# Designing a minibinder for a Helicobacter tRNA ligase domain

The target is the His/Gly/Thr/Pro-type tRNA ligase C-terminal domain-containing protein from Helicobacter.

Target sequence: NMNIFEVVIIISNIKDSAQSEYARQIYEKLKQEGIDVLLDERDERFGAKMKDFELLGFNHALIVGKGLNEGKIEFIKREGLERQEMPSADKDVLVAQILESIK

Starting binder sequence: MIEEFEEEFFENPEEFFEAPKIQLRKITKEGAKKLSKEELKVLIKRLEALERAVEEYDKKLKKDGKSDDKVKSRIDFILRIIRFLLKKVRKKAQ

Predicted structure:
């Protein structure tokens, strides 16, 4: 089977340097794990990025948004419409949790 | 395909991205299936045609002075997806 991007990382507000830097760090860590990951760092509204995620049929999203200030990241499984919050403080723990969730 | 994109986006470049996104959706749905090497070759040709159409539209927008940072960002996003898929399908078709 042809695989598409396994995880799409969506930066909610690219002008927020904390969100952008965190998202890029997780992007690089997932790439190091061999995951096909797409970073959506376009200067677009969050809703438009979510519409593209759904339209293009990607299976998993990691949303880096305002919740980062509270130590939280959202993870979405499109199939089953599952949405969960994951702790963001330890990037290695987050990556491990993402890897377990996409298997 | 080129004529379809040019007509659809000529007057409003910000709407350009709907048609190629729809085509990419169809391609990714087909690519999720178990495909023969011949079917993979068909997907390659479709992706190559789509890549050419997006690149030609990008050139037209630049020549017409209608390319700004947001338009370029949207084009680059689409091209990144197309090129990623081409790499994956070509490897699997070998």
């Amino acid at each position: 089977n042809m695989n598409i991007f396994e995880v799409v990382i969506i930066i909610s507000n690219i002008k927020d340097s904390a969100q952008s830097e965190y998202a890029r760090q997780i992007y690089e860590k997932l790439k190091q794990e061999g995951i096909d990951v797409l970073l959506d760092e376009r200067d677009e509204r969050f809703g438009a990025k979510m519409k593209d995620f759904e339209l293009l049929g990607f299976n998993h999203a990691l949303i880096v948004g305002k919740g980062l200030n509270e130590g939280k990241i959202e993870f979405i499984k499109r199939e089953g419409l599952e949405r969960q919050e994951m702790p963001s403080a330890d990037k290695d723990v987050l990556v491990a949790q993402i890897l377990e969730s996409i298997k | 395909m080129i004529e379809e994109f040019e007509e659809e986006f000529f007057e409003n470049p910000e709407e350009f991205f709907e048609a190629p996104k729809i085509q990419l959706r169809k391609i990714t749905k087909e690519g999720a299936k178990k495909l023969s090497k011949e079917e993979l070759k068909v997907l390659i040709k479709r992706l190559e045609a789509l890549e050419r159409a997006v690149e030609e539209y990008d050139k037209k927008l630049k020549k017409d002075g209608k390319s700004d940072d947001k338009v370029k960002s949207r084009i680059d996003f689409i091209l990144r997806i197309i090129r990623f898929l081409l790499k994956k399908v070509r490897k699997k078709a070998q």

All structures here are computer models, and every effect on binding is predicted from them rather than measured.

## Helices 1 and 3 along the target's surface

The first mutant, I27V in the binder's helix 1, is expected to reduce affinity. I27 only grazes the target's M2, and the shorter valine makes no lasting contact. The binder's K92 also loses its hydrogen bond to the backbone of target N1, so trimming this side chain may unsettle that edge of the interface. The starting design remains the template, the best design so far and the one on which each mutant is built.

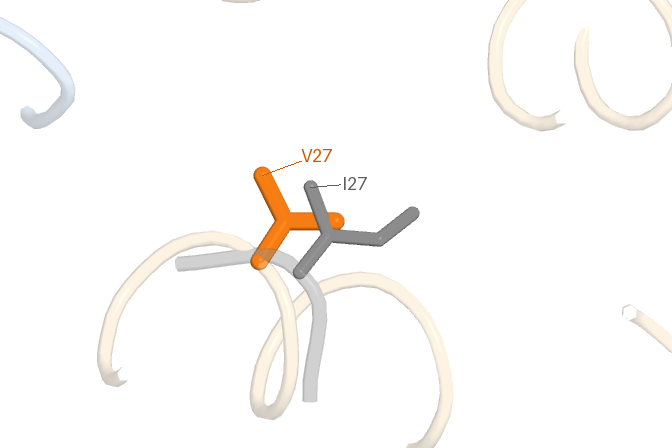
I27V has no target residue near enough to draw; close-ups show the old side chain in gray, the new in orange and target residues in blue. Only one of the repeated predictions is pictured each time, with dashes for its possible hydrogen bonds; the description keeps to bonds found in a majority of the models.

I81F, in helix 3, comes out far behind in the prediction. I81 rests against the target's L38, whereas the mutant cannot be placed reliably on the target. Both side chains are hydrophobic, so the likely difficulty is fitting a broad, rigid ring into this space.

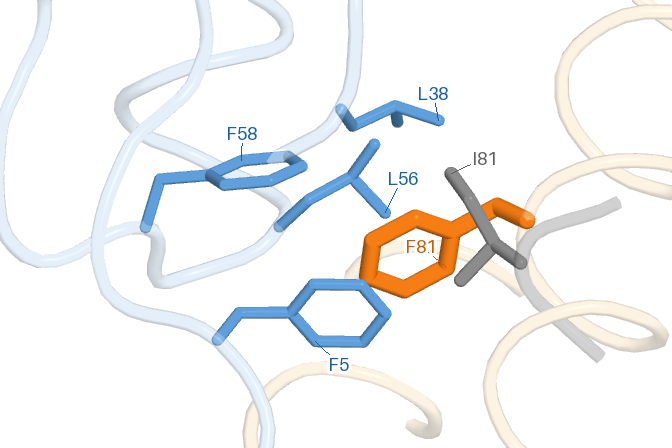
I81F with target F5, L38, L56 and F58.

With R25E, the binder scores below the template. R25, in helix 1, lies against the target's L55, L56 and G57 and donates a hydrogen bond to the backbone of L55. It also sits near target R78, which might make a negative charge look attractive. Yet the mutant yields no trustworthy model of the complex. Glutamate may be poorly suited to lying on leucines beside backbone carbonyls.

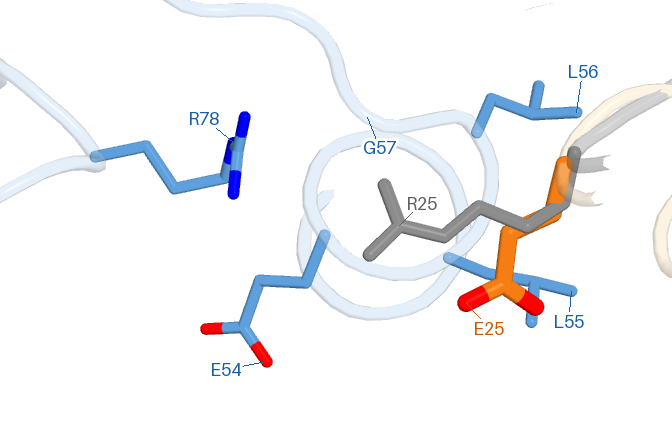
R25E with target E54, L55, L56, G57 and R78.

G31E is expected to reduce affinity sharply. The binder's G31 forms a backbone-to-backbone hydrogen bond with target M2, and with glutamate the binder's placement becomes uncertain. Glycine lets two chains approach closely, and a large charged side chain probably obstructs that approach.

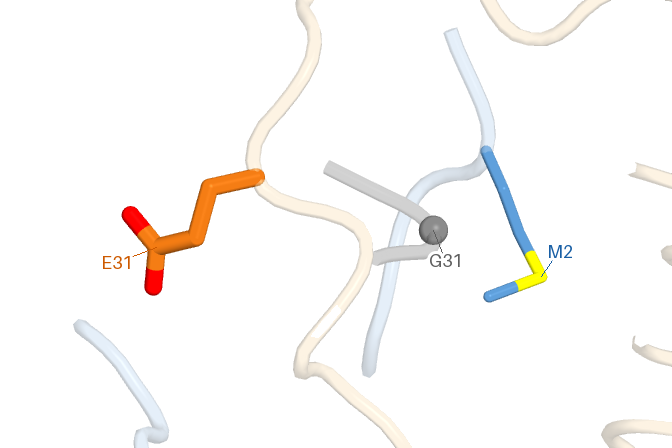
G31E beside target M2, with the mutant overlaid on the template's pose.

## Position 25 and the target's leucine patch

R25Y scores far below the template. No dependable complex emerges to show what replaces arginine's contacts with target L55, L56 and G57. Tyrosine offers plenty of nonpolar surface, but its stiff ring may be unable to follow the patch as a flexible chain can.

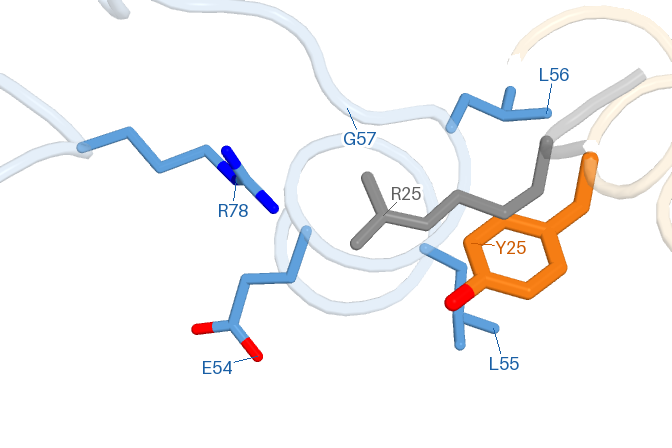
R25Y with target E54, L55, L56, G57 and R78.

The prediction puts R25D far behind as well, again without a reliable binding arrangement. Aspartate brings a negative charge close to the binder's backbone and has almost no hydrocarbon stem to lay on target L55, a plausible double handicap.

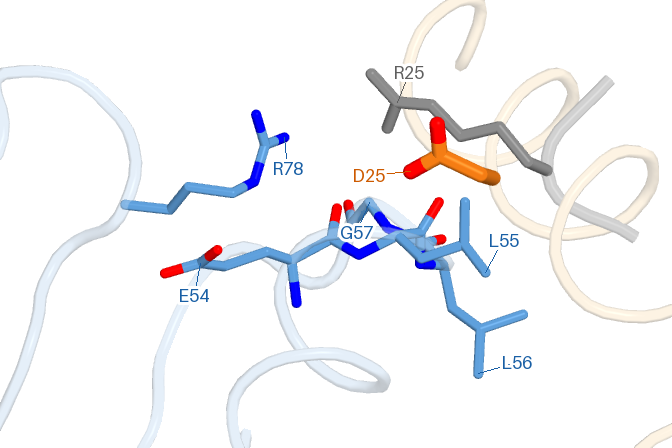
R25D overlaid on the template's pose, with target E54 through G57 and R78.

R25Q is expected to reduce affinity. Glutamine keeps both the contact with target L55 and the hydrogen bond to its backbone, and it removes the like-charge pairing with target R78. However, it no longer reaches L56 or G57. The hydrogen bond alone seems insufficient, and nonpolar coverage of the patch may matter more.

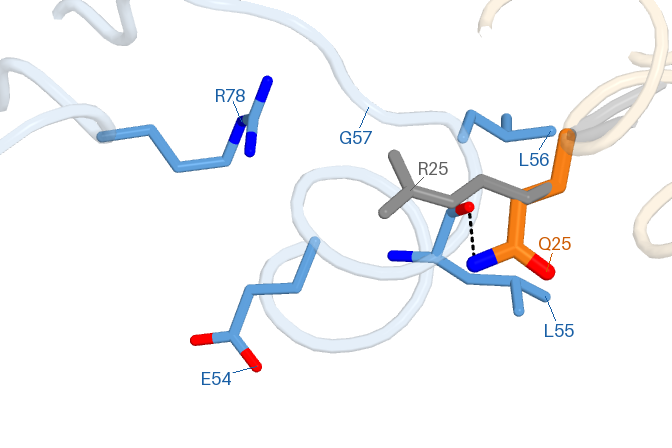
R25Q with target E54, L55, L56, G57 and R78.

## The target's N-terminal segment and D36

K88A, in helix 3, comes out far behind in the prediction. K88 leans on the target's N3 and forms a salt bridge with its D36. Alanine has neither the reach nor the charge to do this, and the mutant finds no convincing position on the target. The salt bridge is probably an anchor, although length and charge are removed together.

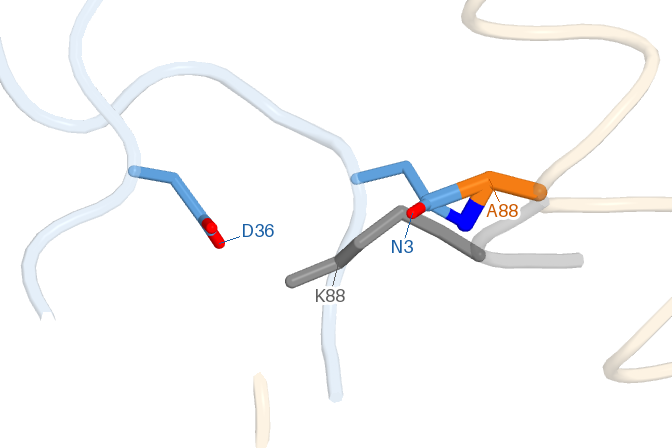
K88A with target N3 and D36.

The double mutant T28H/V42E scores below the template. In helix 1, T28 touches target I4, while histidine also reaches N3 and G57 and hydrogen-bonds to the backbone of L56. Position 42, in helix 2, has no regular target contact as either valine or glutamate. Elsewhere, the binder's R74 stops lying against target E44. The added contacts do not ensure a better design, and the loss cannot be assigned to either mutation alone.

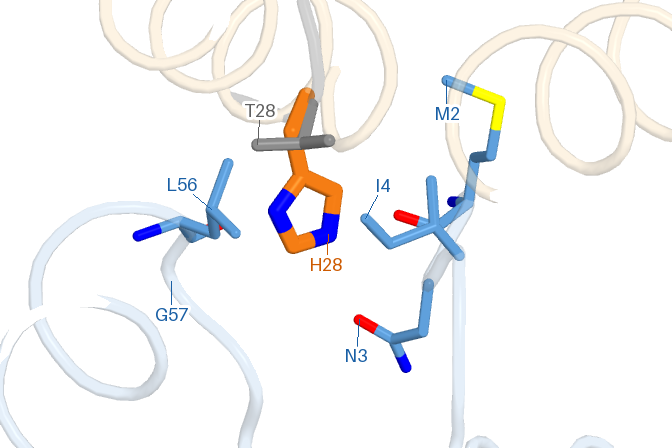
T28H with target M2, N3, I4, L56 and G57.

F84K is expected to enhance affinity, and it becomes the template. F84, in helix 3, covers the target's I4, F5 and D36. Lysine keeps these contacts and adds a salt bridge to D36. The binder's K88 now also touches I4, though K92 loses its hydrogen bond to N1. Lysine probably suits this mixed surface because its hydrocarbon stem meets the hydrophobic residues while its charged tip meets the aspartate.

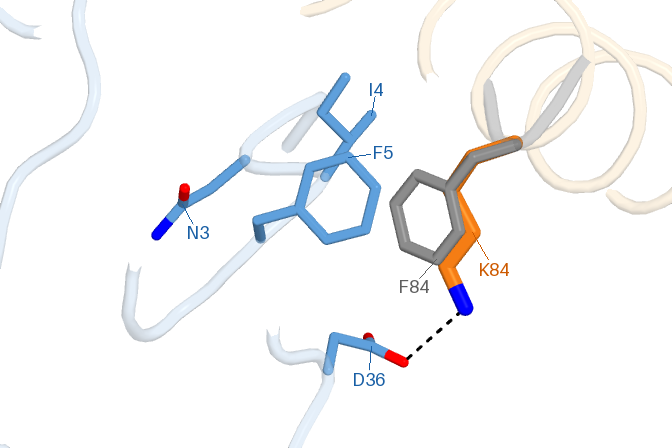
F84K with target N3, I4, F5 and D36.

T28Q scores about level with the new template, in which T28 only brushes target M2. Glutamine reaches the backbone of target L56 with a hydrogen bond, and the binder's R25 gains one to target N1. Exposed hydrogen bonds often do little more than replace bonds to water, which may explain the tie. T28 stays.

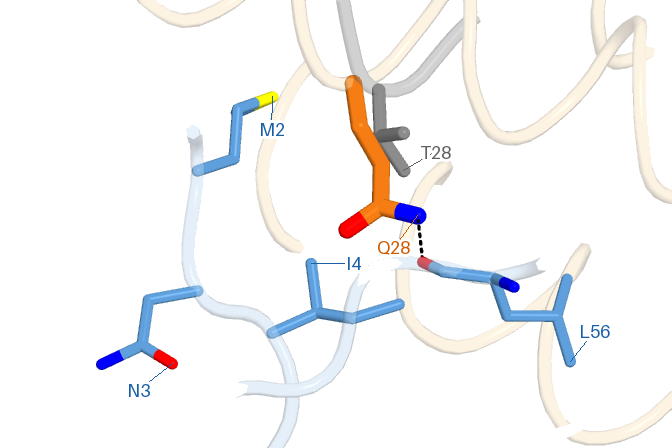
T28Q with target M2, N3, I4 and L56.

## The interface core and its surroundings

F17N comes out ahead in the prediction and is carried forward. Neither residue at this helix 1 position holds a contact with the target. Elsewhere, the binder's R25 and K88 gain hydrogen bonds to the backbones of target L55 and N3, respectively. Binder E18 no longer sits near the like-charged target D52, while binder K21 loses touch with target L56. Any benefit appears indirect, perhaps through a small shift in how helix 1 sits.

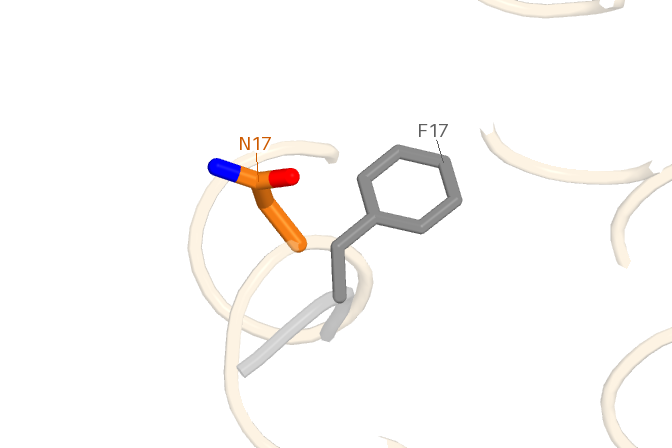
F17N, with no target residue near enough to draw.

I81L/K84I is expected to reduce affinity. The binder's L81 meets target F5 and L56 in place of L38. Its I84 still covers target I4 and F5 but gives up D36 and the salt bridge. Helix 1 contacts rearrange, and the binder's S73 and F77 lose touch with target R42 and D40, respectively. The missing salt bridge is a plausible cause, consistent with F84K, but the change at position 81 may contribute.

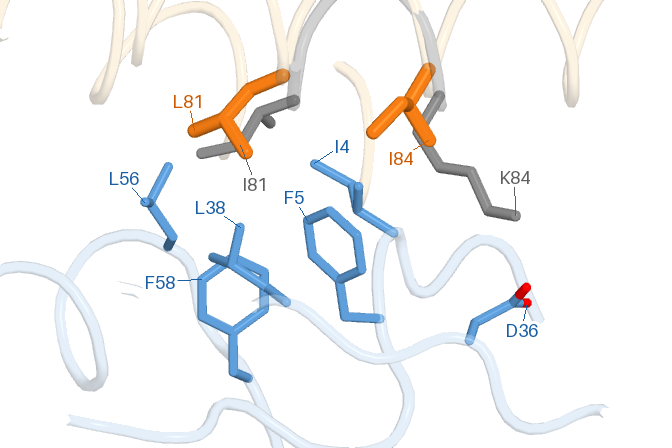
I81L/K84I with target I4, F5, D36, L38, L56 and F58.

P20M/D76R scores above the template and replaces it. Neither position contacts the target steadily before or after. The binder's T28 even loses its contact with target I4, and K88 its hydrogen bond to N3, so the contacts do not explain the gain. Removing a proline could regularize helix 1, and arginine could complement the acidic target surface facing helix 3, but neither mutation is tested alone.

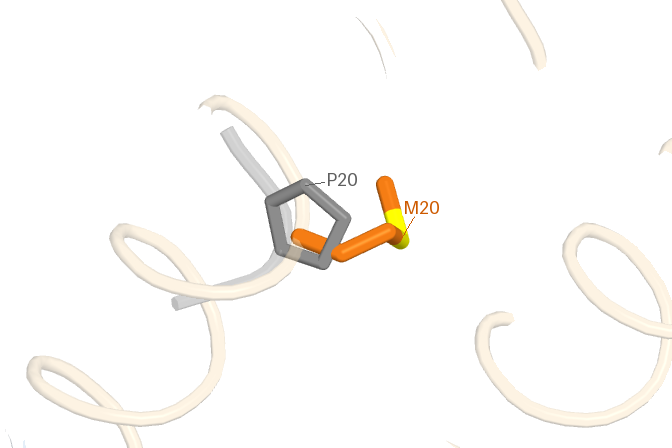
P20M, with no target residue near enough to draw.

## Contacts at the two ends of the interface

On this template, R25E comes out far behind in the prediction. Arginine rests on target L55 and hydrogen-bonds to its backbone, whereas glutamate merely skims L56 and R78. The binder also loses T28's backbone hydrogen bond with target M2, A32's contact with N1 and K70's contact with D43. Glutamate forms no salt bridge with R78, and leaving L55 may loosen the interface more widely.

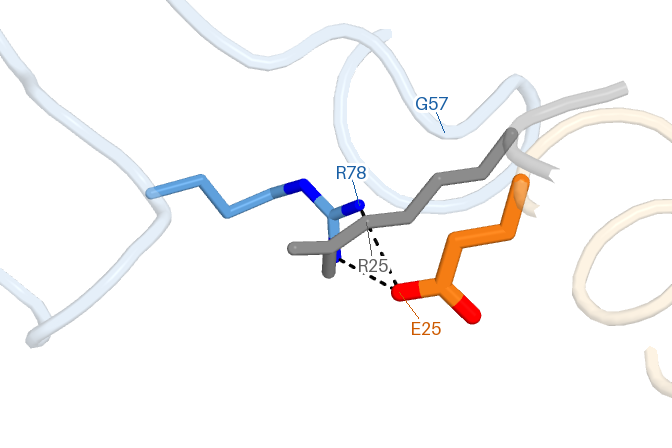
R25E with target G57 and R78, the template binder overlaid on the mutant's pose.

K21R/G31L is expected to reduce affinity. Arginine preserves the binder's salt bridge from position 21 to target D52 but no longer lies snugly against that residue. L31 presses on target M2, which glycine only grazes in this template. Meanwhile, the binder's R25 and T28 lose their hydrogen bonds to the target backbone, and A32 leaves N1. Bulk at position 31 may push helix 1 away, as suspected for G31E, though K21R could share responsibility.

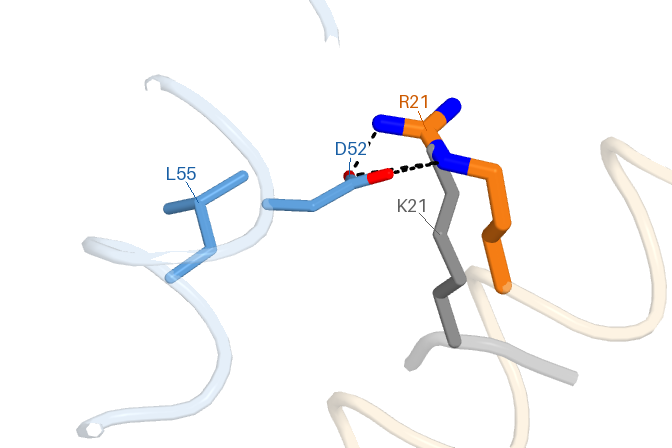
K21R with target D52 and L55.

K70R/F77N scores far below the template. In helix 3, K70 touches target D43, and F77 spreads across target L38, D40, R42 and L56. The mutant gives no credible model of the complex. Exchanging a central aromatic ring for a small polar group is the likelier cause, since lysine to arginine is conservative, but the pair does not separate them.

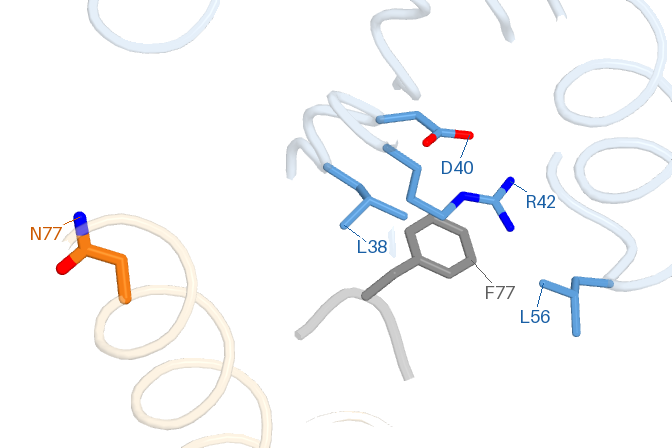
F77N overlaid on the template's pose, with target L38, D40, R42 and L56.

D69L is expected to leave affinity about unchanged, and it is not kept. Neither aspartate nor leucine at this helix 3 position engages the target, so the added hydrophobic surface presumably has nothing to bury against.

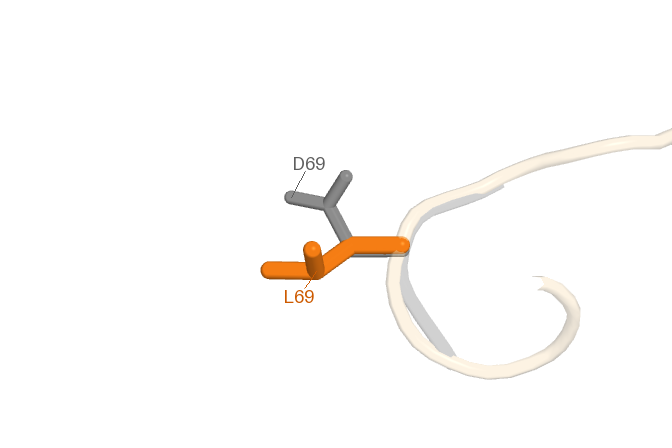
D69L, with no target residue near enough to draw.

R25L comes out roughly even in the prediction, so the template keeps arginine. Leucine retains the contact with target L55 without the backbone hydrogen bond. The binder's T28 gains a hydrogen bond to target N1, and F77 loses contact with target L56. This suggests that arginine's charge and hydrogen bond are dispensable here if an aliphatic side chain covers L55 well.

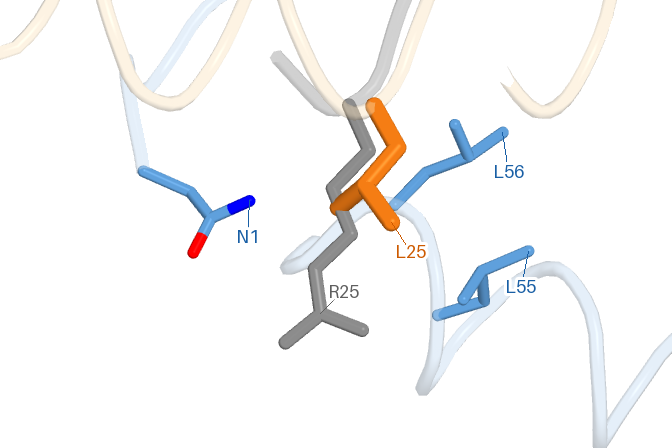
R25L with target N1, L55 and L56.

## What the target wants from a binder

The best design overall carries F17N/P20M/D76R/F84K. It scores far above the starting design, and its interface is modelled with confidence.

Final binder sequence: MIEEFEEEFFENPEEFNEAMKIQLRKITKEGAKKLSKEELKVLIKRLEALERAVEEYDKKLKKDGKSDDKVKSRIRFILRIIRKLLKKVRKKAQ

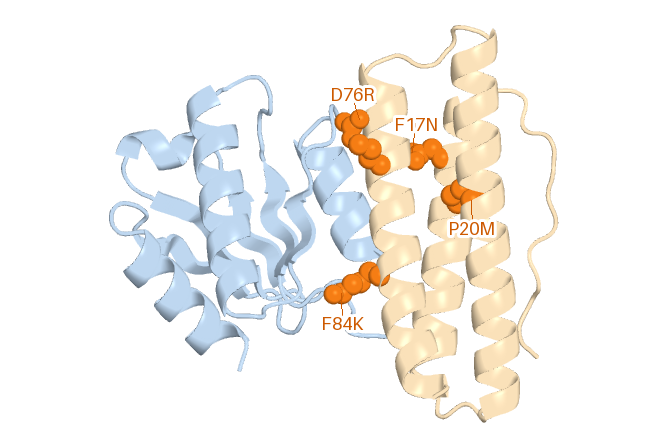
The final complex, with the target in pale blue, the binder in pale orange and side chains that differ from the start as orange spheres.

The predictions favor a hydrophobic center on helix 3, with F77 over the target's L38 and L56 and I81 against its L38 and F58. Beside this center, they favor lysines at binder positions 84 and 88, whose stems cover target I4 and whose tips pair with D36. In the model, binder L85 and V89 extend the nonpolar contact to target I4 and M2, and binder R74 pairs with target E44, though these positions are untested.

On helix 1, the preferred design keeps K21 paired with target D52, arginine or leucine at position 25 against target L55, and glycine at 31, where the binder passes close to M2. Away from direct contact, the predictions favor keeping I27 and adopting N17 and the M20/R76 pair, for reasons that are less clear.

They disfavor acidic residues, tyrosine or glutamine at binder position 25, glutamate at 31, phenylalanine at 81 and alanine at 88. With less certainty, because the evidence comes from double mutants, they also argue against leucine at 31, a small polar residue at 77 and giving up the positive charge at 84.